# Reshaping a two-helix minibinder against a Paenibacillus DUF4362 protein

The target was a DUF4362 domain-containing protein from Paenibacillus, possibly a single domain of it, and the binder was a 66-residue miniprotein. All structures and changes in binding described here came from computation, not from experiment.

Target sequence: MKKYILLLSLLLAVGCSNNKVNNEVQTPLDYTLEQAEKNGDIIVGPSGQRNTEKMDDFISSHNNNEKATLRIATYTDEGDAILYDLSTDEDTIYYSSDNTRDAFGGDVGIKKTTCKNIVKEEDTETTLYIIEGCKDRIGPYDSVRDIDIVLTLVK

Starting binder: NKELKKILKELIKIYRKLKEIHIELFKEYRKNGNGDKKLKELIKKFRELEKIIFRLIIEVIREIRQ

The two are predicted to dock like this:
């Protein structure tokens, strides 16, 4: 058995604490990597990037006016989940960020906005998924180009 | 392009070193029962510095491609 499986199991065994129930939270408070994989989320974290093709599927659904949902589960170096949720209905993309699980985060909270489109920009080193026409800036962005970036993949 | 590639290599080295120190700081934070406020703030600062270095890495990659 690989040592990583043992370490992950130990982390899961540590520390159920008595937590206050958050109003309107539908995602478990301890959203593990294993749960994200089982749910088919895009996963970004120290161990790599998984299910990333689902962003292309989401973009295709939006462009075809098909309803779709997608979650990006980003894991911090400390193992905390930051969740980005996308859904599309007709010409609108609904975009939310949830960093309430991030013990080391700033501006902790759930933020929501609407956007118009996501475009893929690919080069030899990276793939950027740029989210356009958002009413509010709620997630990752590039301040130099003044663009919102919902997903960065490193090649 | 050779000089930009050298800068890129150095930025990646710095980024990796920051991640190593970050993880060691987190291990220390856990040993202290998650109560060391100074260490918590230091970890947050390392996270912010890592974001800056990552942005620089991406910018250098784009300049190489120009």
């Amino acid at each position: 058995m690989k040592k990583y499986i043992l370490l992950l199991s130990l982390l899961l065994a540590v520390g159920c604490s008595n937590n206050k129930v958050n109003n309107e939270v539908q995602t478990p408070l301890d959203y593990t990597l294993e749960q994200a994989e089982k749910n088919g989320d895009i996963i970004v974290g120290p161990s790599g990037q998984r299910n990333t093709e689902k962003m292309d599927d989401f973009i295709s659904s939006h462009n075809n006016n098909e309803k779709a949902t997608l979650r990006i589960a980003t894991y911090t170096d400390e193992g905390d989940a930051i969740l980005y949720d996308l859904s599309t209905d007709e010409d609108t993309i609904y975009y939310s960020s949830d960093n309430t699980r991030d013990a080391f985060g700033g501006d902790v909270g759930i933020k929501k906005t609407t956007c118009k489109n996501i475009v893929k920009e690919e080069d030899t080193e990276t793939t950027l998924y740029i989210i356009e026409g958002c009413k509010d800036r709620i997630g990752p962005y590039d301040s130099v180009r003044d663009i919102d970036i919902v997903l960065t993949l490193v090649k | 392009n050779k000089e930009l590639k050298k800068i890129l290599k150095e930025l990646i080295k710095i980024y990796r070193k920051l991640k190593e120190i970050h993880i060691e700081l987190f291990k220390e934070y856990r040993k202290n029962g998650n109560g060391d406020k100074k260490l918590k703030e230091l970890i947050k600062k390392f996270r912010e510095l890592e974001k800056i270095i990552f942005r620089l890495i991406i910018e250098v990659i784009r300049e190489i491609r120009q």

The binder's two helices initially met a site built largely from acidic loops. On helix 1, Lys19, His22 and Ile23 gathered around the target's Asp77, and His22 hydrogen-bonded to target Glu78. The binder's Phe26, Tyr29, Lys40, Ile43, Lys44 and Arg47 surrounded the aromatic ring of target Phe104. Farther along helix 2, Phe54 and Ile61 rested against the target's Val154 and Glu125, respectively.

Each variant was made from, and compared with, the best design so far, called the reference. Replacements always refer to the binder.

## 1. Phe54→Tyr and Arg55→Gln

Phe54→Tyr and Arg55→Gln, both in helix 2, left predicted binding about the same. The binder shifted, and Tyr54 lay against the target's Leu11 and Leu12 instead of Val154. Gln55 grazed target residues Asp142 to Val144, where arginine had had no steady partner. Helix 1 gained contacts near the target's N-terminus, while binder Ile61 left target Glu125. These gains and losses may have cancelled, and the starting design remained the reference.

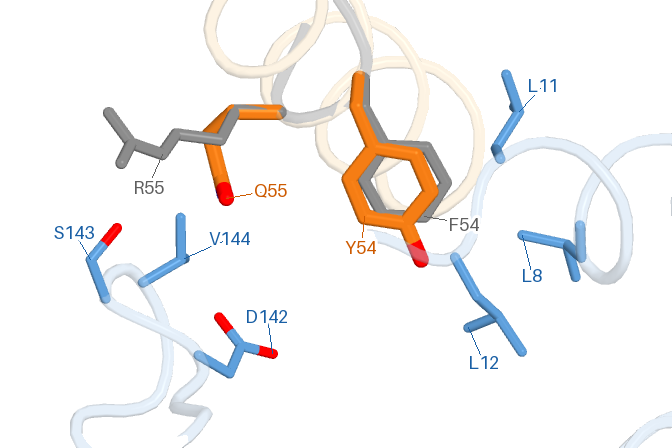
Phe54→Tyr and Arg55→Gln with the old binder laid onto the new pose, showing old side chains in gray, new ones in orange and target residues, including Leu11, Leu12 and Asp142, in blue. Here and below, any dashes link polar atoms that lie close in one sampled model; the text follows the consensus of the predictions, so the two can differ.

## 2. Ile43→Phe and Arg65→Asp

With Ile43→Phe and Arg65→Asp in helix 2, the design was far inferior by the score. It could not be placed reliably on the target, so its contacts are unknown. Ile43 had packed against target Phe104, and a bulkier ring may have crowded that spot. Arg65 had only brushed the target's Thr124 and Glu125, but aspartate would bring negative charge to an already acidic stretch.

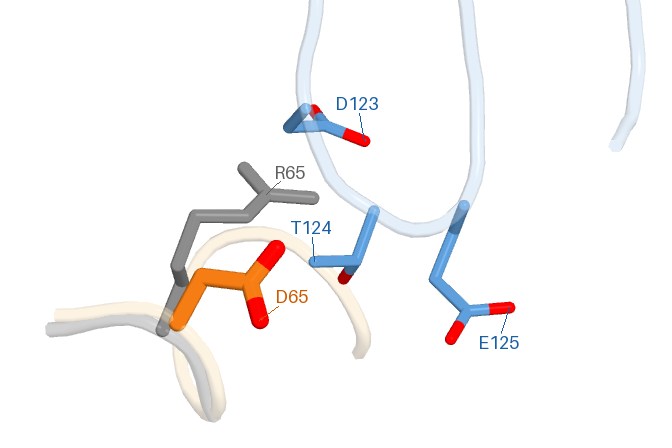
Arg65→Asp laid onto the earlier pose, beside target Asp123, Thr124 and Glu125.

## 3. Phe26→Arg, Ile58→Asn and Ile61→His

The combination of Phe26→Arg, Ile58→Asn and Ile61→His was predicted to bind much more weakly. No dependable binding arrangement emerged. Phe26 on helix 1 had lain against the target's Glu78 and Phe104, while on helix 2 Ile58 had skimmed target Thr126 and Ile61 had met target Glu125. Making all three more polar plausibly removed too much nonpolar surface, though the blame could not be divided.

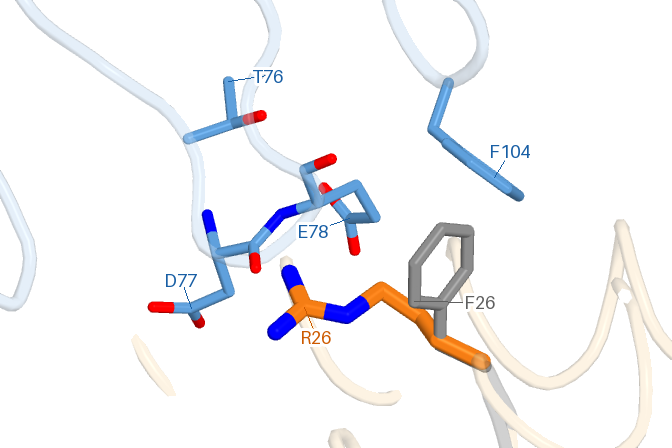
Phe26→Arg laid onto the earlier pose, near target Asp77, Glu78 and Phe104.

## 4. Arg55→Ile and Arg62→Glu

Arg55→Ile and Arg62→Glu made no appreciable difference in silico. Neither helix 2 arginine had held a steady contact. In a shifted pose, Ile55 packed against target Asp142 and binder Glu59 reached target Arg145. However, Glu62 sat near the target's similarly charged Glu121 and Asp123, and binder Arg47 lost its hydrogen bond to the target's Phe104 backbone. The new packing may have been offset by these costs, and the reference stayed.

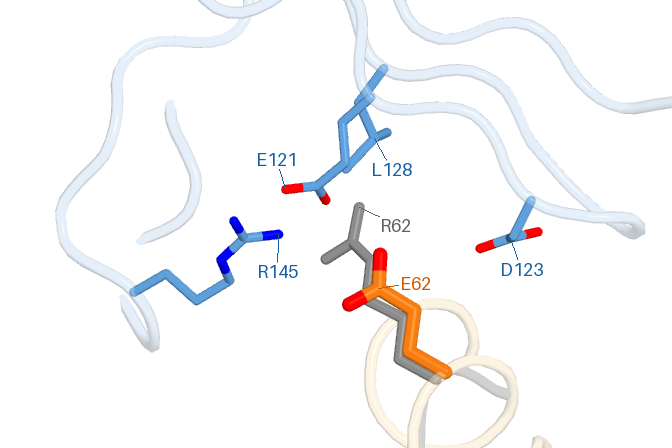
Arg62→Glu with the old binder laid onto the new pose, near target Glu121, Asp123 and Arg145.

## 5. Arg47→Pro and Arg55→Trp

Together, Arg47→Pro and Arg55→Trp were expected to hurt severely. The model found no convincing way to dock this variant. Arg47 had formed salt bridges with the target's Glu78 and Asp102, packed against its Phe104 and hydrogen-bonded to that residue's backbone. Proline lacks both the charge and the reach, and it tends to break a helix. It was a likelier culprit than Trp55, which replaced a residue with no steady contact.

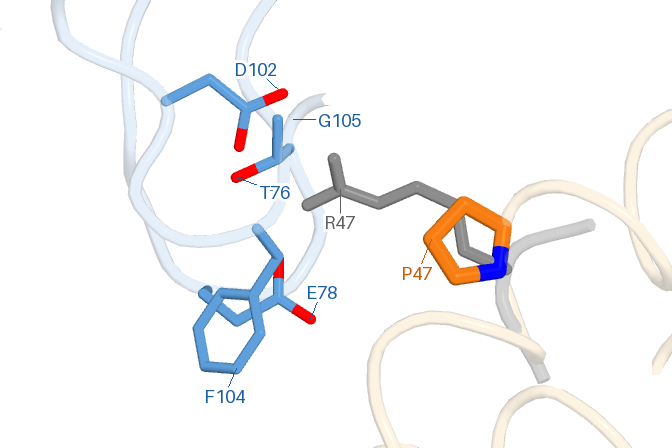
Arg47→Pro laid onto the earlier pose, facing target Glu78, Asp102 and Phe104.

## 6. His22→Gln and Lys40→Ile

The variant carrying His22→Gln and Lys40→Ile underperformed badly in silico. Its position on the target was unresolved. His22 had leaned on target Asp77 and hydrogen-bonded to Glu78, a geometry that flexible glutamine might not reproduce. Lys40 had flanked target Phe104, and isoleucine there would be shorter and take a positive charge away from an acidic neighborhood.

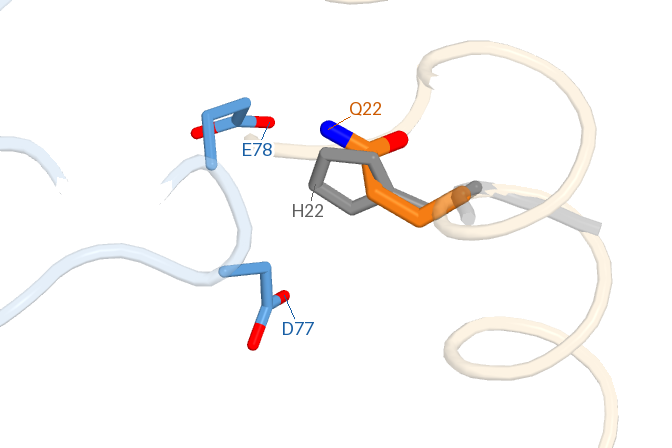
His22→Gln laid onto the earlier pose, next to target Asp77 and Glu78.

## 7. Tyr29→Lys and Arg65→Asn

Tyr29→Lys with Arg65→Asn gave a design far inferior by the score. Again there was no trustworthy complex to inspect. Tyr29 on helix 1 had helped enclose target Phe104, and lysine would offer a narrower surface than an aromatic ring. Asn65 removed a positive charge near target Glu125, so either replacement could have contributed.

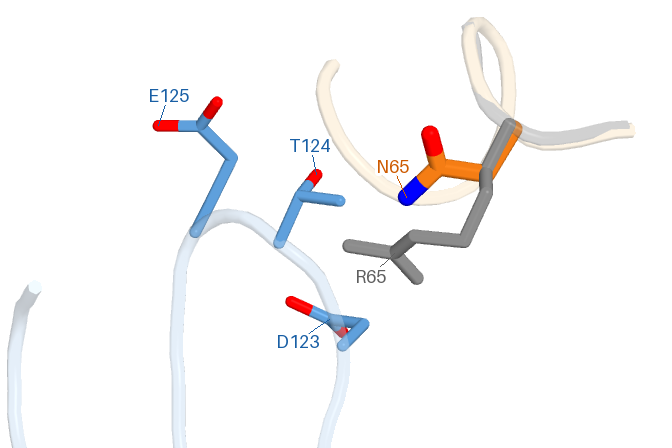
Arg65→Asn laid onto the earlier pose, beside target Asp123, Thr124 and Glu125.

## 8. Glu59→Asn and Arg62→Tyr

With Glu59→Asn and Arg62→Tyr, the binder was predicted to bind more tightly. Neither original helix 2 residue had a steady partner. Now Tyr62 packed against target Arg145, and Asn59 lightly touched the target's Asp142 and Val144. A tyrosine ring suits arginine's flat, charged end, and neutral asparagine may be easier than glutamate to place beside an aspartate.

The pose also moved: the binder's Leu8 and Ile12 met the target's N-terminal segment, and its Phe54 left target Val154. Both replacements were carried into the new reference.

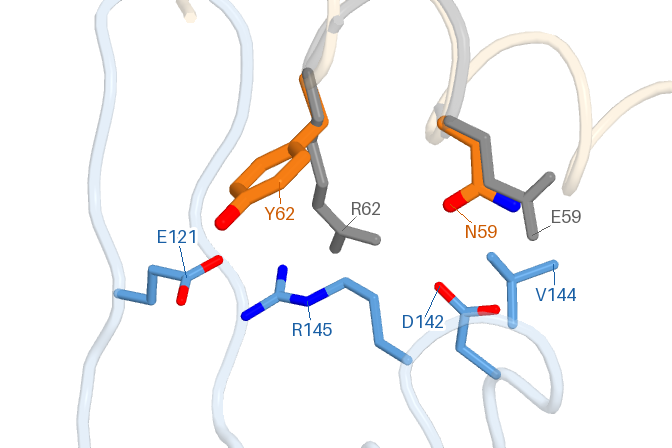
Arg62→Tyr and Glu59→Asn with the old binder laid onto the new pose, near target Asp142, Val144 and Arg145.

## 9. Tyr15→Val and Glu50→Leu

Much weaker binding was predicted for Tyr15→Val with Glu50→Leu. The complex became too uncertain to interpret. Glu50 on helix 2 had sat close to target Asp77, so removing its charge might have seemed helpful. But Tyr15 on helix 1 had packed against target Leu11, and valine is smaller and less comfortable in a helix. The pairing left it unclear whether relieving the charge clash had any value.

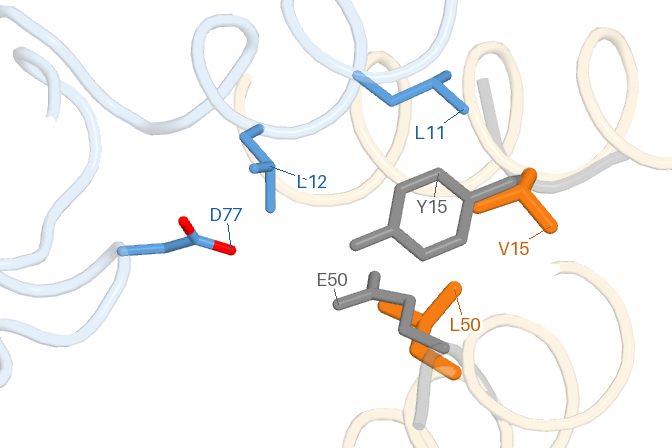
Glu50→Leu and Tyr15→Val laid onto the earlier pose, with target Asp77, Leu11 and Leu12.

## 10. Leu8→Met and Arg47→Asn

Leu8→Met and Arg47→Asn underperformed the reference by a wide margin in silico. Asn47 only grazed the target's Glu78 and Phe104, without arginine's salt bridges, backbone hydrogen bond or packing against target Thr76. Met8 lost leucine's contact with target Tyr4. The binder's Ile12 also left target Leu11, and its Lys40 lost a hydrogen bond to the backbone of target Ala103. A short, neutral side chain probably could not tie the acidic loops together from position 47.

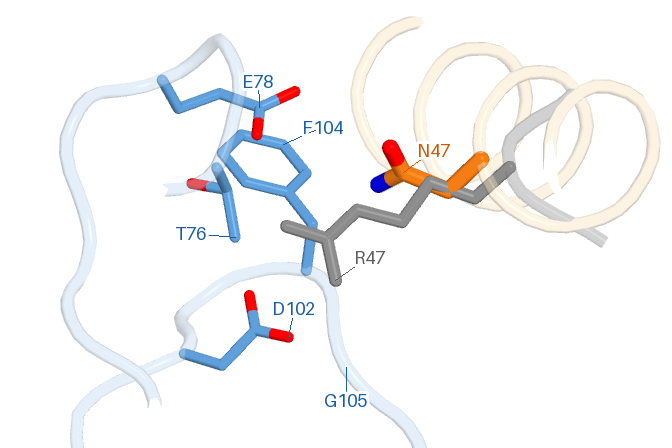
Arg47→Asn among target Thr76, Glu78, Asp102 and Phe104.

## 11. Leu8→Val and Phe26→Leu

Leu8→Val and Phe26→Leu, both on helix 1, proved superior by the score. Leu26 kept phenylalanine's contacts with the target's Glu78 and Phe104, and binder Arg30 gained a hydrogen bond to the Glu78 backbone. The smaller side chain may have let the helix settle against that loop. Val8 no longer reached target Tyr4, suggesting that this contact was dispensable. The variant became the reference.

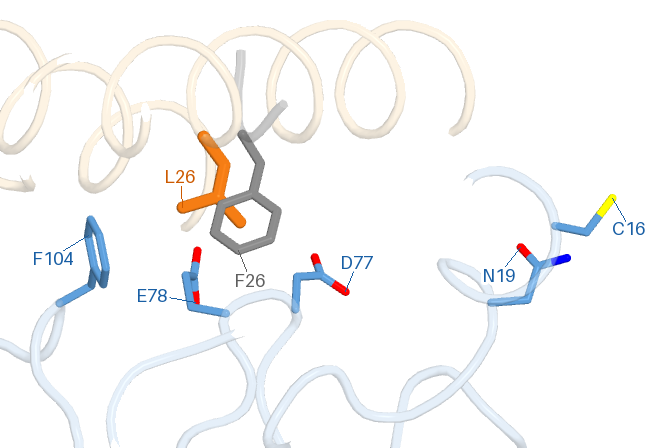
Phe26→Leu near target Asp77, Glu78 and Phe104.

## 12. His22→Tyr and Arg65→Lys

His22→Tyr and Arg65→Lys were expected to hurt considerably. Yet Tyr22 still packed against target Asp77 and hydrogen-bonded to Glu78, and Lys65 lay against target Asp123 as arginine had. The visible loss was elsewhere, in the hydrogen bond from binder Lys40 to the target's Ala103 backbone. The contacts did little to explain so large a drop.

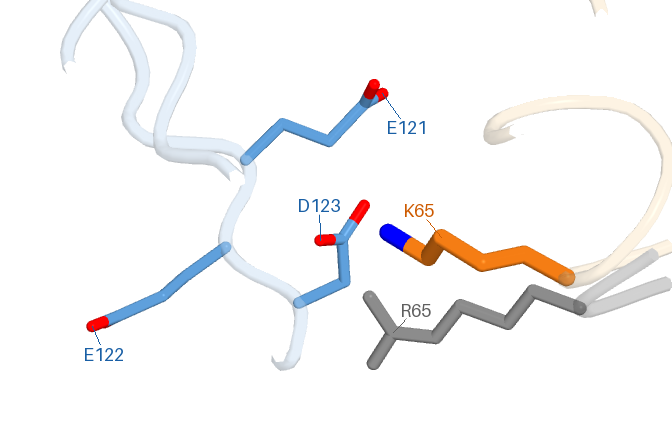
Arg65→Lys beside target Glu121, Glu122 and Asp123.

## 13. Leu26→Phe, Arg30→Asp and Arg47→Lys

A variant combining Leu26→Phe, Arg30→Asp and Arg47→Lys was predicted to bind far more weakly. Phe26 touched the same target residues as leucine, but Asp30 lost arginine's hydrogen bond to the target's Glu78 backbone. Lys47 preserved the salt bridges to target Glu78 and Asp102 while losing the hydrogen bond to the Phe104 backbone. This suggested that arginine's branched hydrogen-bonding tip mattered beyond its charge, although no replacement was tested alone.

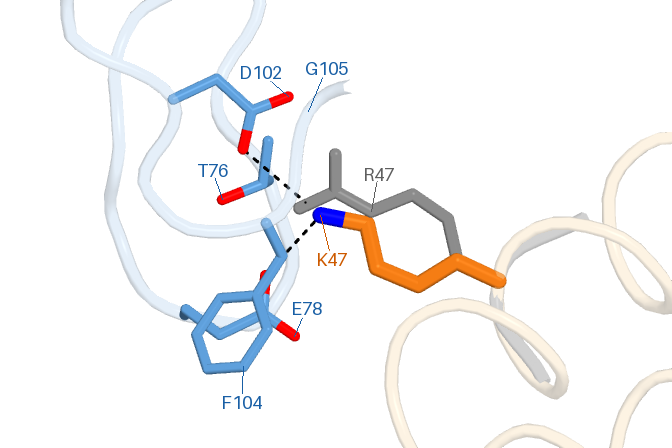
Arg47→Lys facing target Glu78, Asp102 and Phe104.

## 14. Asn34→Ala and Tyr62→Leu

With Asn34→Ala and Tyr62→Leu, the design underperformed heavily in silico. Leu62 still packed against target Arg145, and neither residue at position 34 held a target contact, so the contacts offered no clear explanation. Leucine may have been a poorer partner for arginine than an aromatic ring, or Asn34 may have helped shape the loop between the binder's helices.

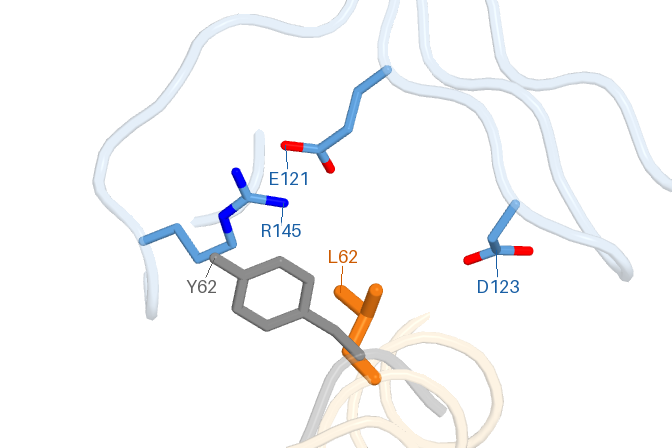
Tyr62→Leu near target Glu121, Asp123 and Arg145.

## 15. Ile23→Met, Ile52→Ala and Arg55→Ile

Ile23→Met, Ile52→Ala and Arg55→Ile were together expected to help. Their own contacts hardly changed: position 23 still brushed target Asp77, position 52 had no steady partner, and Ile55 packed against target Asp142 as arginine had in the reference. Binder Asn59 did gain packing against target Val144, perhaps reflecting a closer fit of helix 2. Arg55→Ile had also appeared in variant 4 without a net gain, so it could not be credited alone. All three replacements were kept.

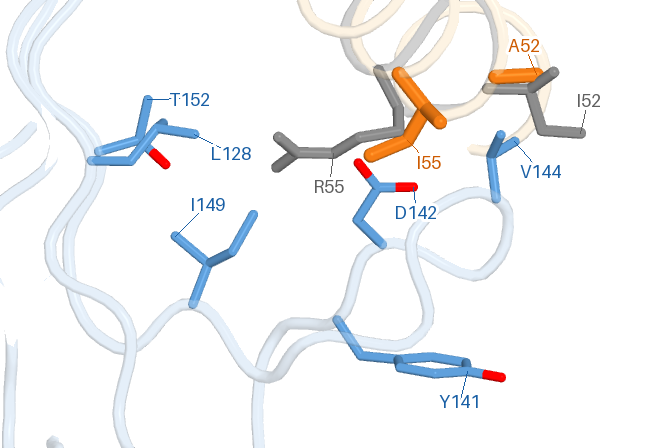
Arg55→Ile and Ile52→Ala, with target residues including Tyr141, Asp142 and Val144.

## 16. Val8→Leu, Ile12→Lys and Ile61→Lys

Adding Val8→Leu, Ile12→Lys and Ile61→Lys produced a variant that outperformed the reference in silico. Ile61 had simply packed against the target's Asp123 and Glu125. Lys61 formed salt bridges with them, still lay against Asp123 and hydrogen-bonded to target Thr126. From helix 1, Lys12 also paired with Glu125, where isoleucine had had no steady partner. Matching this acidic patch with positive charge was the likely benefit, since position 8 made no steady contact before or after.

Elsewhere, binder Met23 settled against target Asp77, while binder Arg65 came near the like-charged target Arg145. This variant became the reference.

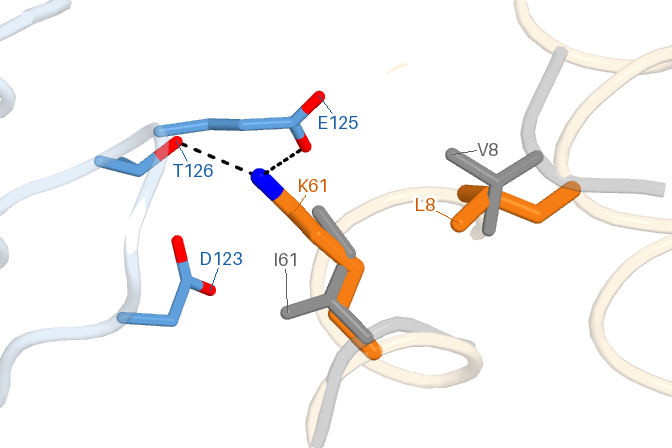
Ile61→Lys and Val8→Leu, with target Asp123, Glu125 and Thr126.

## 17. Tyr62→Asp and Arg65→Phe

Tyr62→Asp with Arg65→Phe was inferior by the score. Despite its opposite charge, Asp62 made no steady contact with target Arg145, tyrosine's former partner. Phe65 had no steady partner either, giving up arginine's salt bridges to the target's Glu121 and Asp123. Binder Leu26 regained packing against target Phe104, but the binder's Met23 and Lys61 lost theirs against target Asp77 and Asp123, respectively. The end of helix 2 appeared to have loosened, and neither replacement was kept.

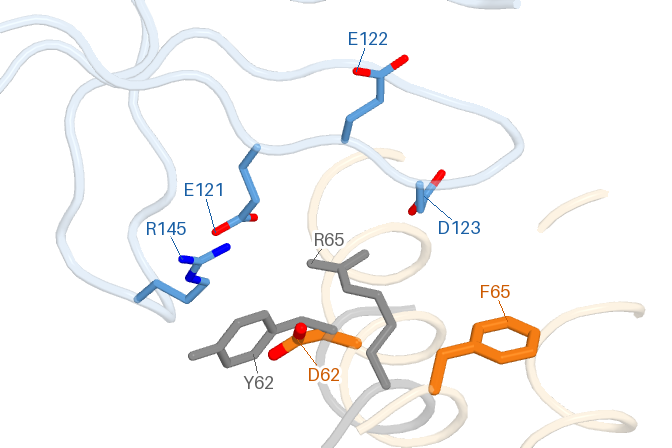
Arg65→Phe and Tyr62→Asp near target Glu121, Asp123 and Arg145.

## The final design

Variant 16 was the best overall, far superior to the start by the score and with a confidently modelled interface. It carried Ile12→Lys, Ile23→Met, Phe26→Leu, Ile52→Ala, Arg55→Ile, Glu59→Asn, Ile61→Lys and Arg62→Tyr, with position 8 back to leucine.

Final binder: NKELKKILKELKKIYRKLKEIHMELLKEYRKNGNGDKKLKELIKKFRELEKAIFILIINVKYEIRQ

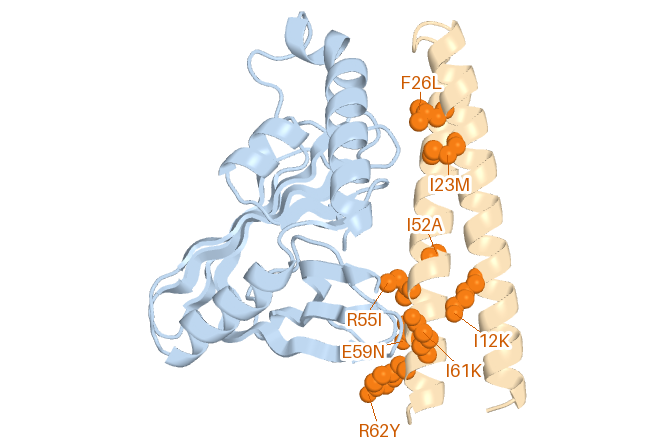
The whole final complex, with the target in pale blue, the binder in pale orange and side chains that differ from the start as orange spheres.

## What this target wants

Around the target's Asp77, Glu78, Asp102 and Phe104, the predictions favored positive charge combined with close packing. Binder Arg47 supplied salt bridges and a backbone hydrogen bond, while Tyr29, Ile43 and the long side chains of Lys40 and Lys44 enclosed Phe104. On helix 1, the favored set was Lys19 for a salt bridge, His22 and Arg30 for hydrogen bonds, and nonpolar Met23 and Leu26 for packing.

At the other end, the predictions favored long, basic side chains at binder positions 12, 61 and 65, facing the target's Glu121, Asp123 and Glu125. Nearby, the binder's nonpolar Phe54, Ile55 and Ile58 packed against target Thr152, Asp142 and Leu128, respectively. Neutral, polar Asn59 hydrogen-bonded to target Asp142, and aromatic Tyr62 lay against target Arg145.

The predictions argued against proline within a helix, aspartate at binder positions 30, 62 or 65, and replacing the binder's His22, Arg47 or Arg65, even with similar residues. Because replacements always came in groups, these preferences are inferences about individual positions, and whether any design really binds remains unknown.